Q: What surface of the target does the binder cover?

A: The target is a peptidase S24-like protein from Paenibacillus, possibly just one domain of it. The binder, a nanobody, covers a largely hydrophobic patch of strands and the more polar loops around it. Every structure and binding effect discussed here is computed rather than measured.

Q: These are the starting sequences, each numbered sequentially rather than by an antibody scheme.

Target: MGKFFYRVNDDGMSGDYIHDGDLVLISETQYVSPNEISAIASDLDISRILLRRVTTDGSVYILVPSNPEYELESREEILVVGKVIKKVI

Nanobody: EVQLVESGGGLVQAGESLRLSCAASGSTSGIFLWGWYRQPPGKQREGVAAIVGTGRTKYAESVKGRFAISKANAKNTVYLQMNSLRPEDTAVYYCKVDSSWGSYWGQGTQVTVSS

Predicted complex (target, then binder):
Amino acid sequence: MGKFFYRVNDDGMSGDYIHDGDLVLISETQYVSPNEISAIASDLDISRILLRRVTTDGSVYILVPSNPEYELESREEILVVGKVIKKVI
Amino acid sequence: EVQLVESGGGLVQAGESLRLSCAASGSTSGIFLWGWYRQPPGKQREGVAAIVGTGRTKYAESVKGRFAISKANAKNTVYLQMNSLRPEDTAVYYCKVDSSWGSYWGQGTQVTVSS
């Protein structure tokens, strides 16, 4: 299972002390868990990565930020790149 | 740094197929996301297909069931198989990769589908 560094480009997970410009280590996985921070490819910009917790109600995925200024998003499909396993700086 | 070279574009009739290739070279070990984009005449560039390191894929709704992205890791090459082509698929097609070092684009390859 591959790992890669990623430079965060939004503040959606600032409640977890992950801010725009931080460097995180991501482990590749196709799976999501509500206790993990998933890296999701953006819908119409498939090259942009979102960091979110992900849950499901059985029909859609709910992308949950930890920053209260960001809104929940729902999507019928997601492309999971991996999960955050640590903040490097 | 990563260099990308696309090939396989051309002029075809509606209903025919083409296969695009994108060969990556340079610092390829950090790439985590491979994608194909296209820019139709007079329109903004749009995403077509993506593949990640786990092999999972995503497609634009307009190409689902007709296009297939795949990757040959040993060759550092990503492909786009385009079947049942339509005139509205006419565009310059671009390969893009995202890596720990940044994003890199190919030069683009023209696909023209005549009716």

How do they meet?

A: In CDR1, Phe32 rests on the target's Phe4, Tyr6 and Ile49. CDR2 lies across target Leu79, Val81 and the Glu28 to Gln30 loop, while CDR3 reaches target Ser47 and Phe5. All changes are to the nanobody, and each variant builds on the best design so far, the parent sequence.

Q: What comes of valine 52 to isoleucine, arginine 56 to leucine and lysine 96 to histidine?

A: A large predicted loss, with no reliable binding position. In the parent, Val52 meets target Leu79 and Val81, Arg56 meets target Gln30, and Lys96 hydrogen-bonds to target Ser47. Isoleucine may crowd the strand, and histidine has less reach than lysine, but the effects cannot be separated.

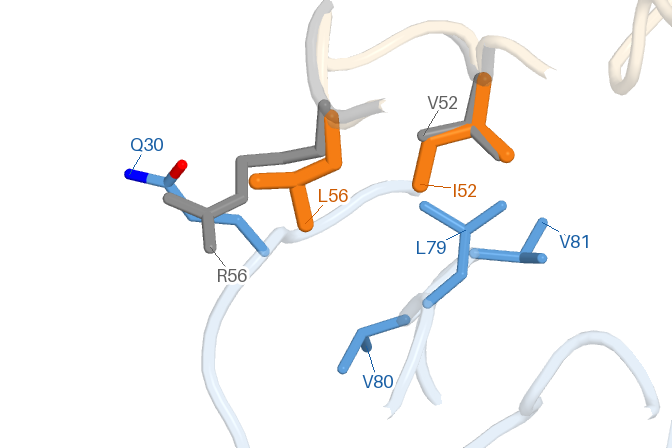
Valine 52 to isoleucine and arginine 56 to leucine, overlaid on the parent pose near target Gln30, Leu79 and Val81, with old side chains gray, new ones orange and target residues blue. These views use one predicted model apiece and draw its polar contacts as dashes; only those that persist from model to model count as bonds in the text.

Q: And phenylalanine 32 to tryptophan, alanine 50 to methionine and lysine 58 to isoleucine?

A: This ranks far lower, and its placement is uncertain. Tryptophan enlarges the CDR1 ring, while methionine adds bulk where Ala50 in CDR2 already touches target Ile46, so crowding is plausible.

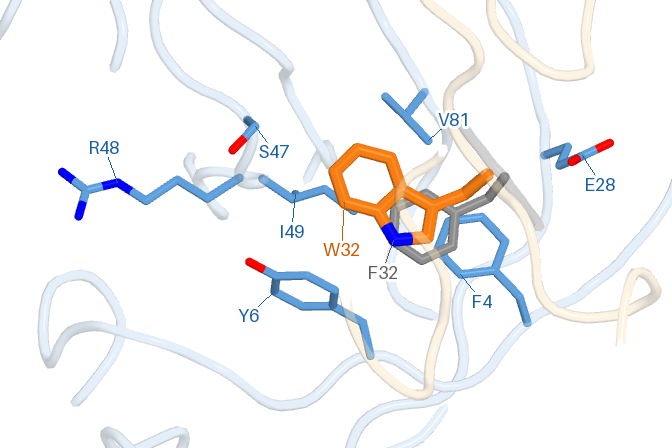
Phenylalanine 32 to tryptophan, near target Phe4, Tyr6 and Ile49.

Q: What about phenylalanine 32 to arginine with lysine 58 to tryptophan?

A: The pair is predicted to diminish binding sharply, leaving no dependable pose. Arginine brings charge to a hydrophobic site, and tryptophan puts a rigid ring where flexible Lys58 lies against target Leu79. Either could be responsible.

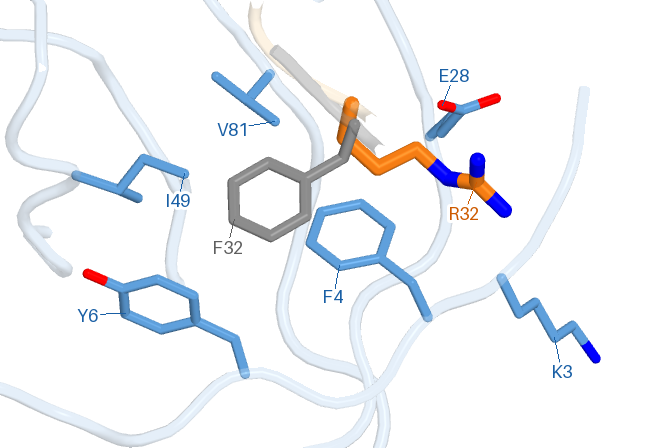
Phenylalanine 32 to arginine, near target Phe4, Tyr6 and Ile49.

Q: Phenylalanine 32 to valine, arginine 56 to leucine and aspartate 98 to glutamate?

A: These are expected to hurt. Val32 keeps target Phe4 but loses Tyr6 and Ile49, suggesting it is too small to span the patch. Leu56 and Glu98 retain their contacts with target Gln30 and Ser47, respectively.

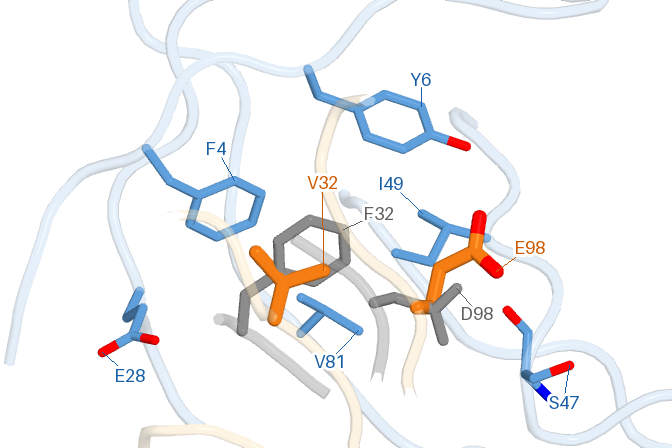
Phenylalanine 32 to valine and aspartate 98 to glutamate, near target Phe4, Tyr6 and Ser47.

Q: How do valine 52 to alanine and arginine 56 to asparagine fare?

A: They bring a predicted gain and enter the parent sequence. Ala52 only grazes the target strand that valine pressed against. Asn56 keeps target Gln30, adds Leu79 and hydrogen-bonds to the Val80 backbone. The smaller residues may let CDR2 settle close enough for an amide to reach that backbone.

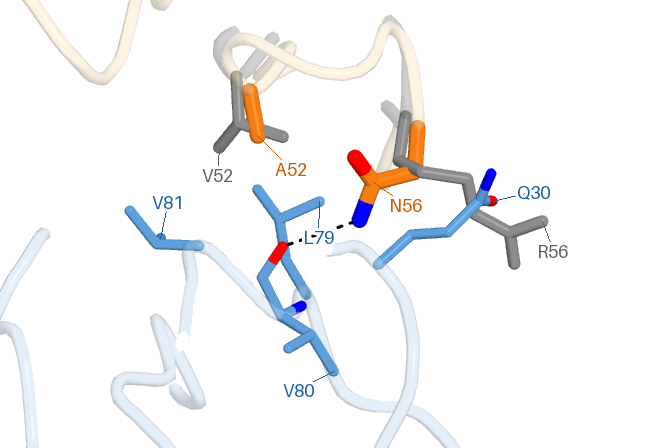
Arginine 56 to asparagine and valine 52 to alanine, near target Gln30, Leu79, Val80 and Val81.

Q: From there, glycine 53 to phenylalanine and asparagine 56 to leucine?

A: The predicted loss is large, and no clear docking emerges. Leucine's side chain cannot make Asn56's hydrogen bond to target Val80, and the ring may not fit where glycine skims target Glu28.

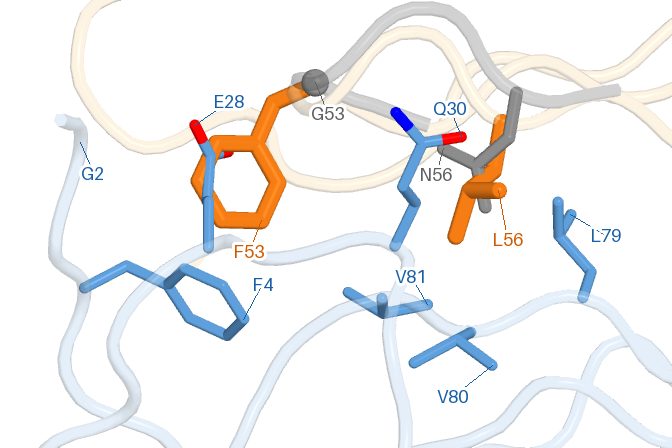
Asparagine 56 to leucine and glycine 53 to phenylalanine, overlaid on the parent pose near target Glu28, Gln30 and Val80.

Q: Glycine 53 to tryptophan, tyrosine 59 to tryptophan and serine 100 to threonine?

A: They are predicted to destabilize the complex greatly, leaving its arrangement unresolved. Large rings replace CDR2 residues that only brush target Glu28 and Leu44. Threonine adds a branch where Ser100 bonds to the target's Phe5 backbone. Excess bulk is a possible cause.

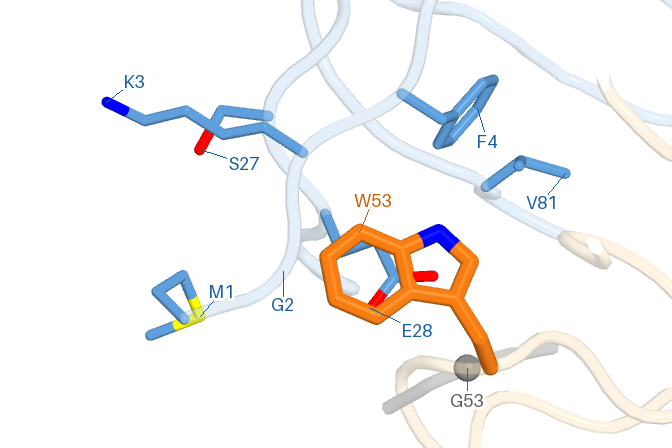
Glycine 53 to tryptophan, overlaid on the parent pose near target Phe4, Glu28 and Val81.

Q: What happens with asparagine 56 to isoleucine and lysine 58 to histidine?

A: The variant ranks much lower, without a trustworthy pose. Isoleucine removes the amide that bonds to target Val80. Histidine, shorter and mostly neutral, is unlikely to keep the salt bridge Lys58 makes with target Glu77 in this parent.

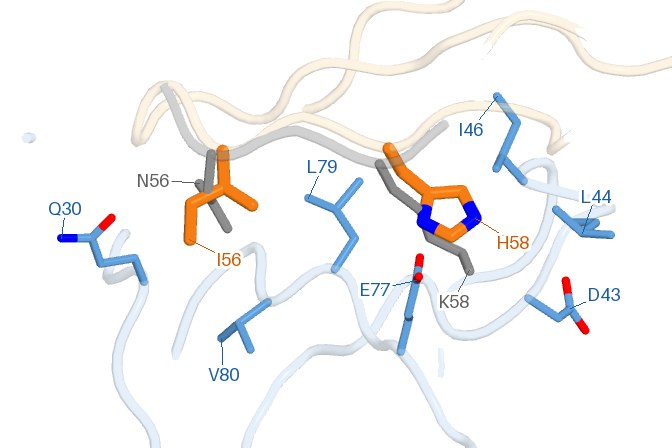
Lysine 58 to histidine and asparagine 56 to isoleucine, near target Glu77, Leu79 and Val80.

Q: Leucine 33 to tyrosine with lysine 96 to threonine?

A: That is expected to hurt badly. Tyr33 presses on target Ala41 and Leu79, which leucine only brushed. However, the short Thr96 loses lysine's hydrogen bond to target Ser47, and Lys58 loses its bridge to target Glu77. The added packing apparently does not compensate.

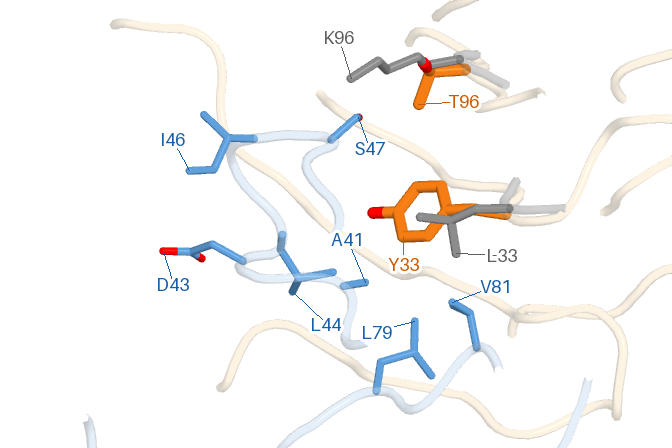
Leucine 33 to tyrosine and lysine 96 to threonine, near target Ala41, Ser47 and Leu79.

Q: And lysine 96 to threonine alongside threonine 57 to isoleucine?

A: This is a predicted loss. Position 57 hardly meets target Leu79 either way. Thr96 again falls out of steady contact and the Lys58 bridge disappears, although Tyr37 gains a bond to the target's Ile46 backbone. Together, these variants suggest that lysine's reach matters at 96.

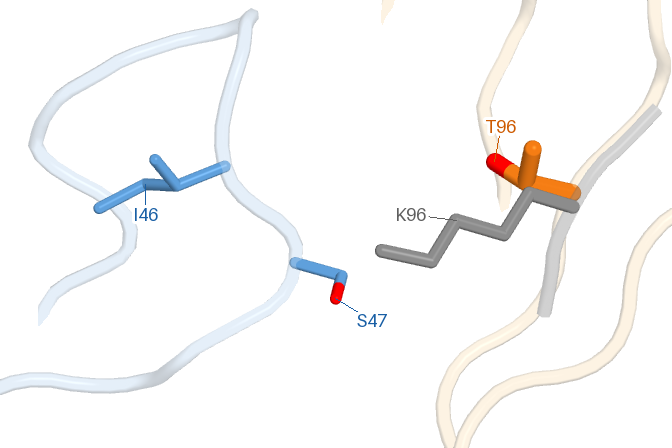
Lysine 96 to threonine, near target Ile46 and Ser47.

Q: What of phenylalanine 32 to alanine, glycine 53 to lysine and aspartate 98 to glycine?

A: They are predicted to diminish binding. Lys53 gains a salt bridge with target Glu28, but Ala32 gives up target Phe4, Tyr6 and Ile49, keeping only Val81. Gly98 makes little contact, and Lys96 loses target Ser47. Those losses probably outweigh an exposed charge pair.

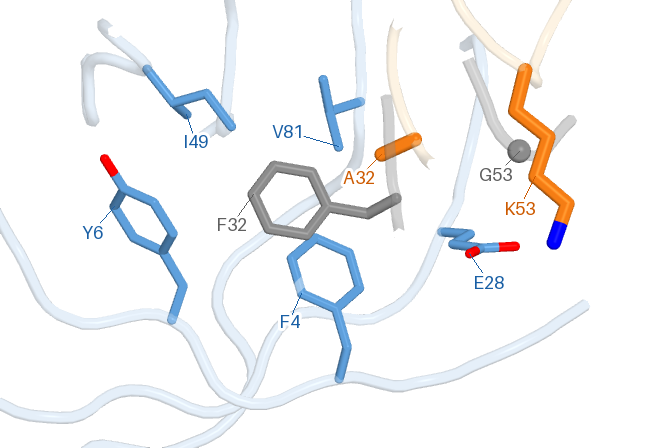
Phenylalanine 32 to alanine and glycine 53 to lysine, near target Phe4, Tyr6 and Glu28.

Q: Leucine 33 to phenylalanine, glycine 53 to asparagine and asparagine 56 to histidine?

A: The result ranks far lower and has no settled position. All three residues grow, and histidine may not reproduce asparagine's bonding geometry at target Val80, though no modelled contacts confirm this.

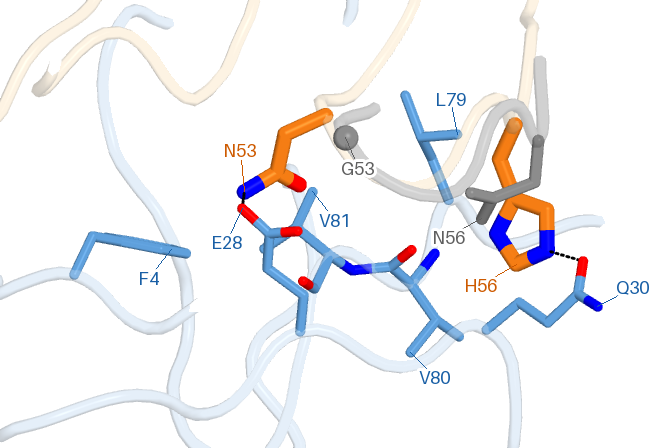
Asparagine 56 to histidine and glycine 53 to asparagine, near target Glu28, Gln30 and Val80.

Q: Phenylalanine 32 to methionine, alanine 50 to phenylalanine and glycine 53 to tyrosine?

A: A steep predicted loss follows, with the docking in doubt. Methionine removes the ring against target Phe4 and Tyr6. The new rings may lack room where small residues skim target Leu44, Leu79 and Glu28.

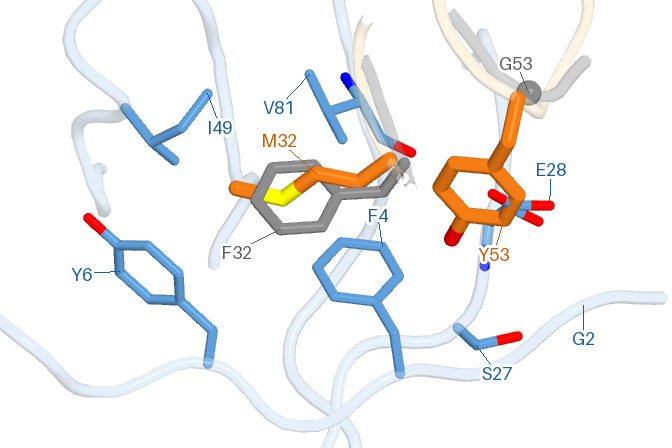
Phenylalanine 32 to methionine and glycine 53 to tyrosine, overlaid on the parent pose near target Phe4, Tyr6 and Glu28.

Q: How about leucine 33 to tryptophan, asparagine 56 to tyrosine and tyrosine 59 to asparagine?

A: These are predicted to destabilize the complex severely, and no convincing pose remains. Tryptophan may overfill the space by target Ala41 and Leu79, while tyrosine displaces the compact amide that bonds to target Val80.

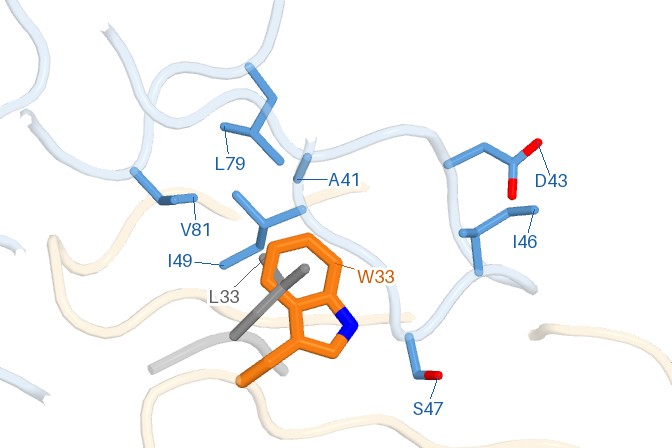
Leucine 33 to tryptophan, near target Ala41, Ile49 and Leu79.

Q: Threonine 54 to asparagine, lysine 58 to leucine and aspartate 98 to histidine?

A: The trio is predicted to boost binding and joins the parent sequence. Thr54 simply rested on target Glu28 and Thr29, whereas Asn54 also hydrogen-bonds to the target backbone at Thr29, Val80 and Val81, and through its own backbone to Gln30. Leu58 gives up the salt bridge but lies against target Asp43, Leu44, Glu77 and Leu79.

His98 bonds to the target's Ile46 backbone and contacts Ser47, which aspartate merely grazed, while Lys96 loses its bond to that serine. Backbone bonding and closer hydrophobic packing plausibly both contribute, but no change is isolated.

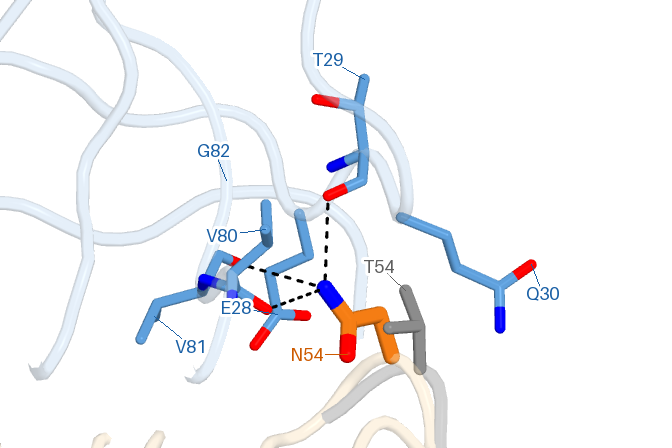
Threonine 54 to asparagine, near target Thr29, Gln30, Val80 and Val81.

Q: On that parent, threonine 57 to asparagine and leucine 58 to phenylalanine?

A: The pair ranks lower. Position 57 stays peripheral, and Phe58 loses leucine's contact with target Leu44. Leu33 also loses target Ile49 and Val81, and Lys96 loses the parent's salt bridge with target Asp45. The ring may shift the nanobody's seating.

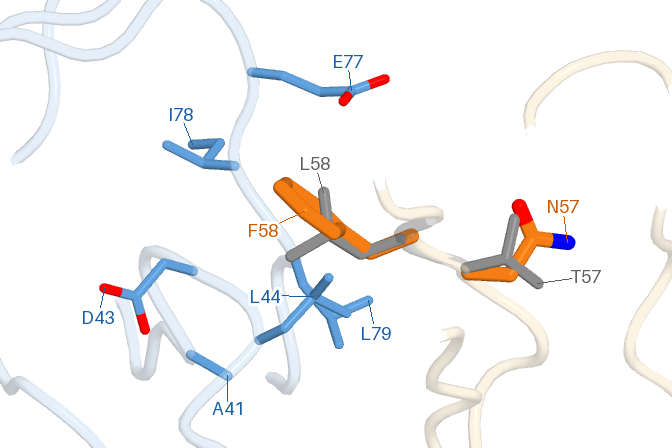
Leucine 58 to phenylalanine and threonine 57 to asparagine, near target Leu44, Glu77 and Leu79.

Q: Tyrosine 59 to asparagine and serine 100 to methionine?

A: The predicted effect is about neutral, so the parent stays. Either residue at 59 just brushes target Leu44 and Glu77. Met100 trades serine's backbone hydrogen bond for packing against target Phe5, perhaps an even exchange, while Phe32 loses target Tyr6.

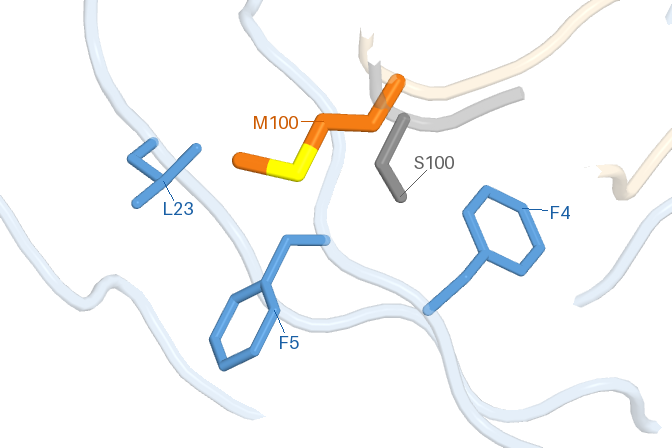
Serine 100 to methionine, near target Phe4, Phe5 and Leu23.

Q: Isoleucine 31 to leucine, leucine 33 to proline and serine 103 to asparagine?

A: They are expected to hurt greatly. Positions 31 and 103 make little or no contact before or after. Pro33 keeps target Ile46 and gains Leu79, but loses Ile49 and Val81, while Tyr37 and Asn56 each lose a bond to target backbone. Proline may distort the base of CDR1.

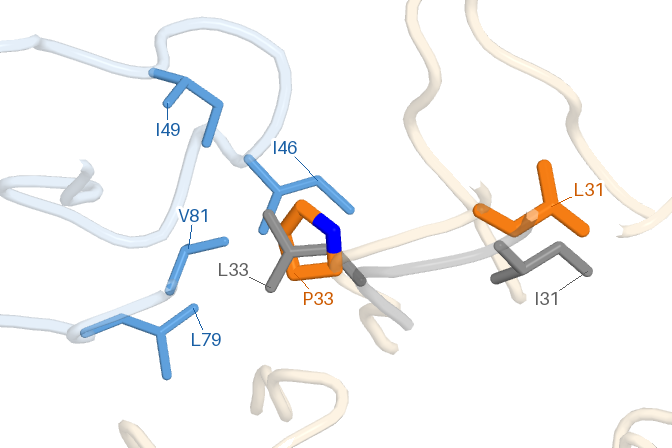
Leucine 33 to proline and isoleucine 31 to leucine, near target Ile46, Ile49 and Val81.

Q: Phenylalanine 32 to leucine, histidine 98 to alanine and serine 100 to leucine?

A: This gives a predicted loss. Leu32 keeps target Phe4 but not Tyr6. Ala98 loses the bond to target Ile46, and Leu100 swaps its bond to target Phe5 for contact with Phe4. Asn54 also loosens from the target's Glu28 to Gln30 loop, so the cost seems spread across the interface.

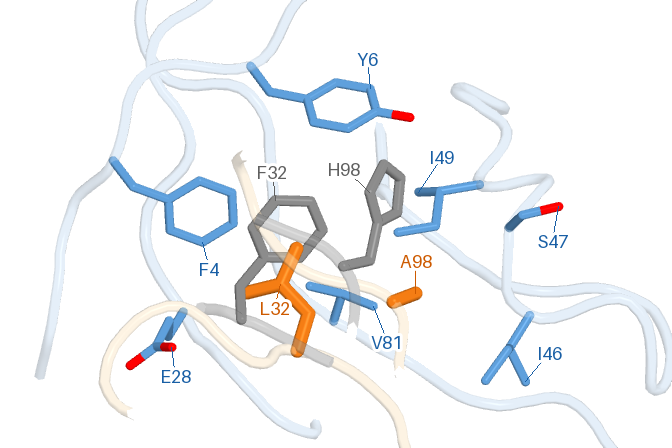
Phenylalanine 32 to leucine and histidine 98 to alanine, near target Phe4, Tyr6 and Ile46.

Q: Which design is best overall?

A: The one carrying Ala52, Asn54, Asn56, Leu58 and His98. It ranks far higher than the start, and its interface is predicted with confidence.

Its sequence is: EVQLVESGGGLVQAGESLRLSCAASGSTSGIFLWGWYRQPPGKQREGVAAIAGNGNTLYAESVKGRFAISKANAKNTVYLQMNSLRPEDTAVYYCKVHSSWGSYWGQGTQVTVSS

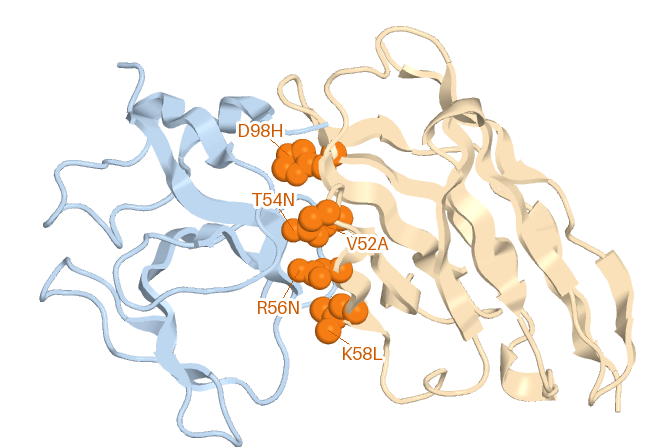
The final complex, with the target pale blue, the binder pale orange and side chains that differ from the start as orange spheres.

Q: What does this target want from a binder?

A: The predictions favor hydrophobic contacts surrounded by hydrogen bonds to the target's backbone. They favor phenylalanine at binder position 32 against target Phe4 and Tyr6, leucine at 33 against target Ile46, Ile49 and Val81, and leucine at 58 against target Leu44 and Leu79.

Compact amides at binder positions 54 and 56 suit the target backbone around Thr29, Gln30, Val80 and Val81. Binder Tyr37, Lys96 and His98 hold the target's Leu44 to Ser47 loop, and Lys64 pairs with target Glu77. Positions 59 and 100 appear more tolerant.

The predictions favor keeping binder positions 50, 52 and 53 small, and avoiding rings or proline at 33, rings at 58, a short residue at 96, or replacement of Phe32 or Asn56. Because the changes come in groups, each single preference remains an inference.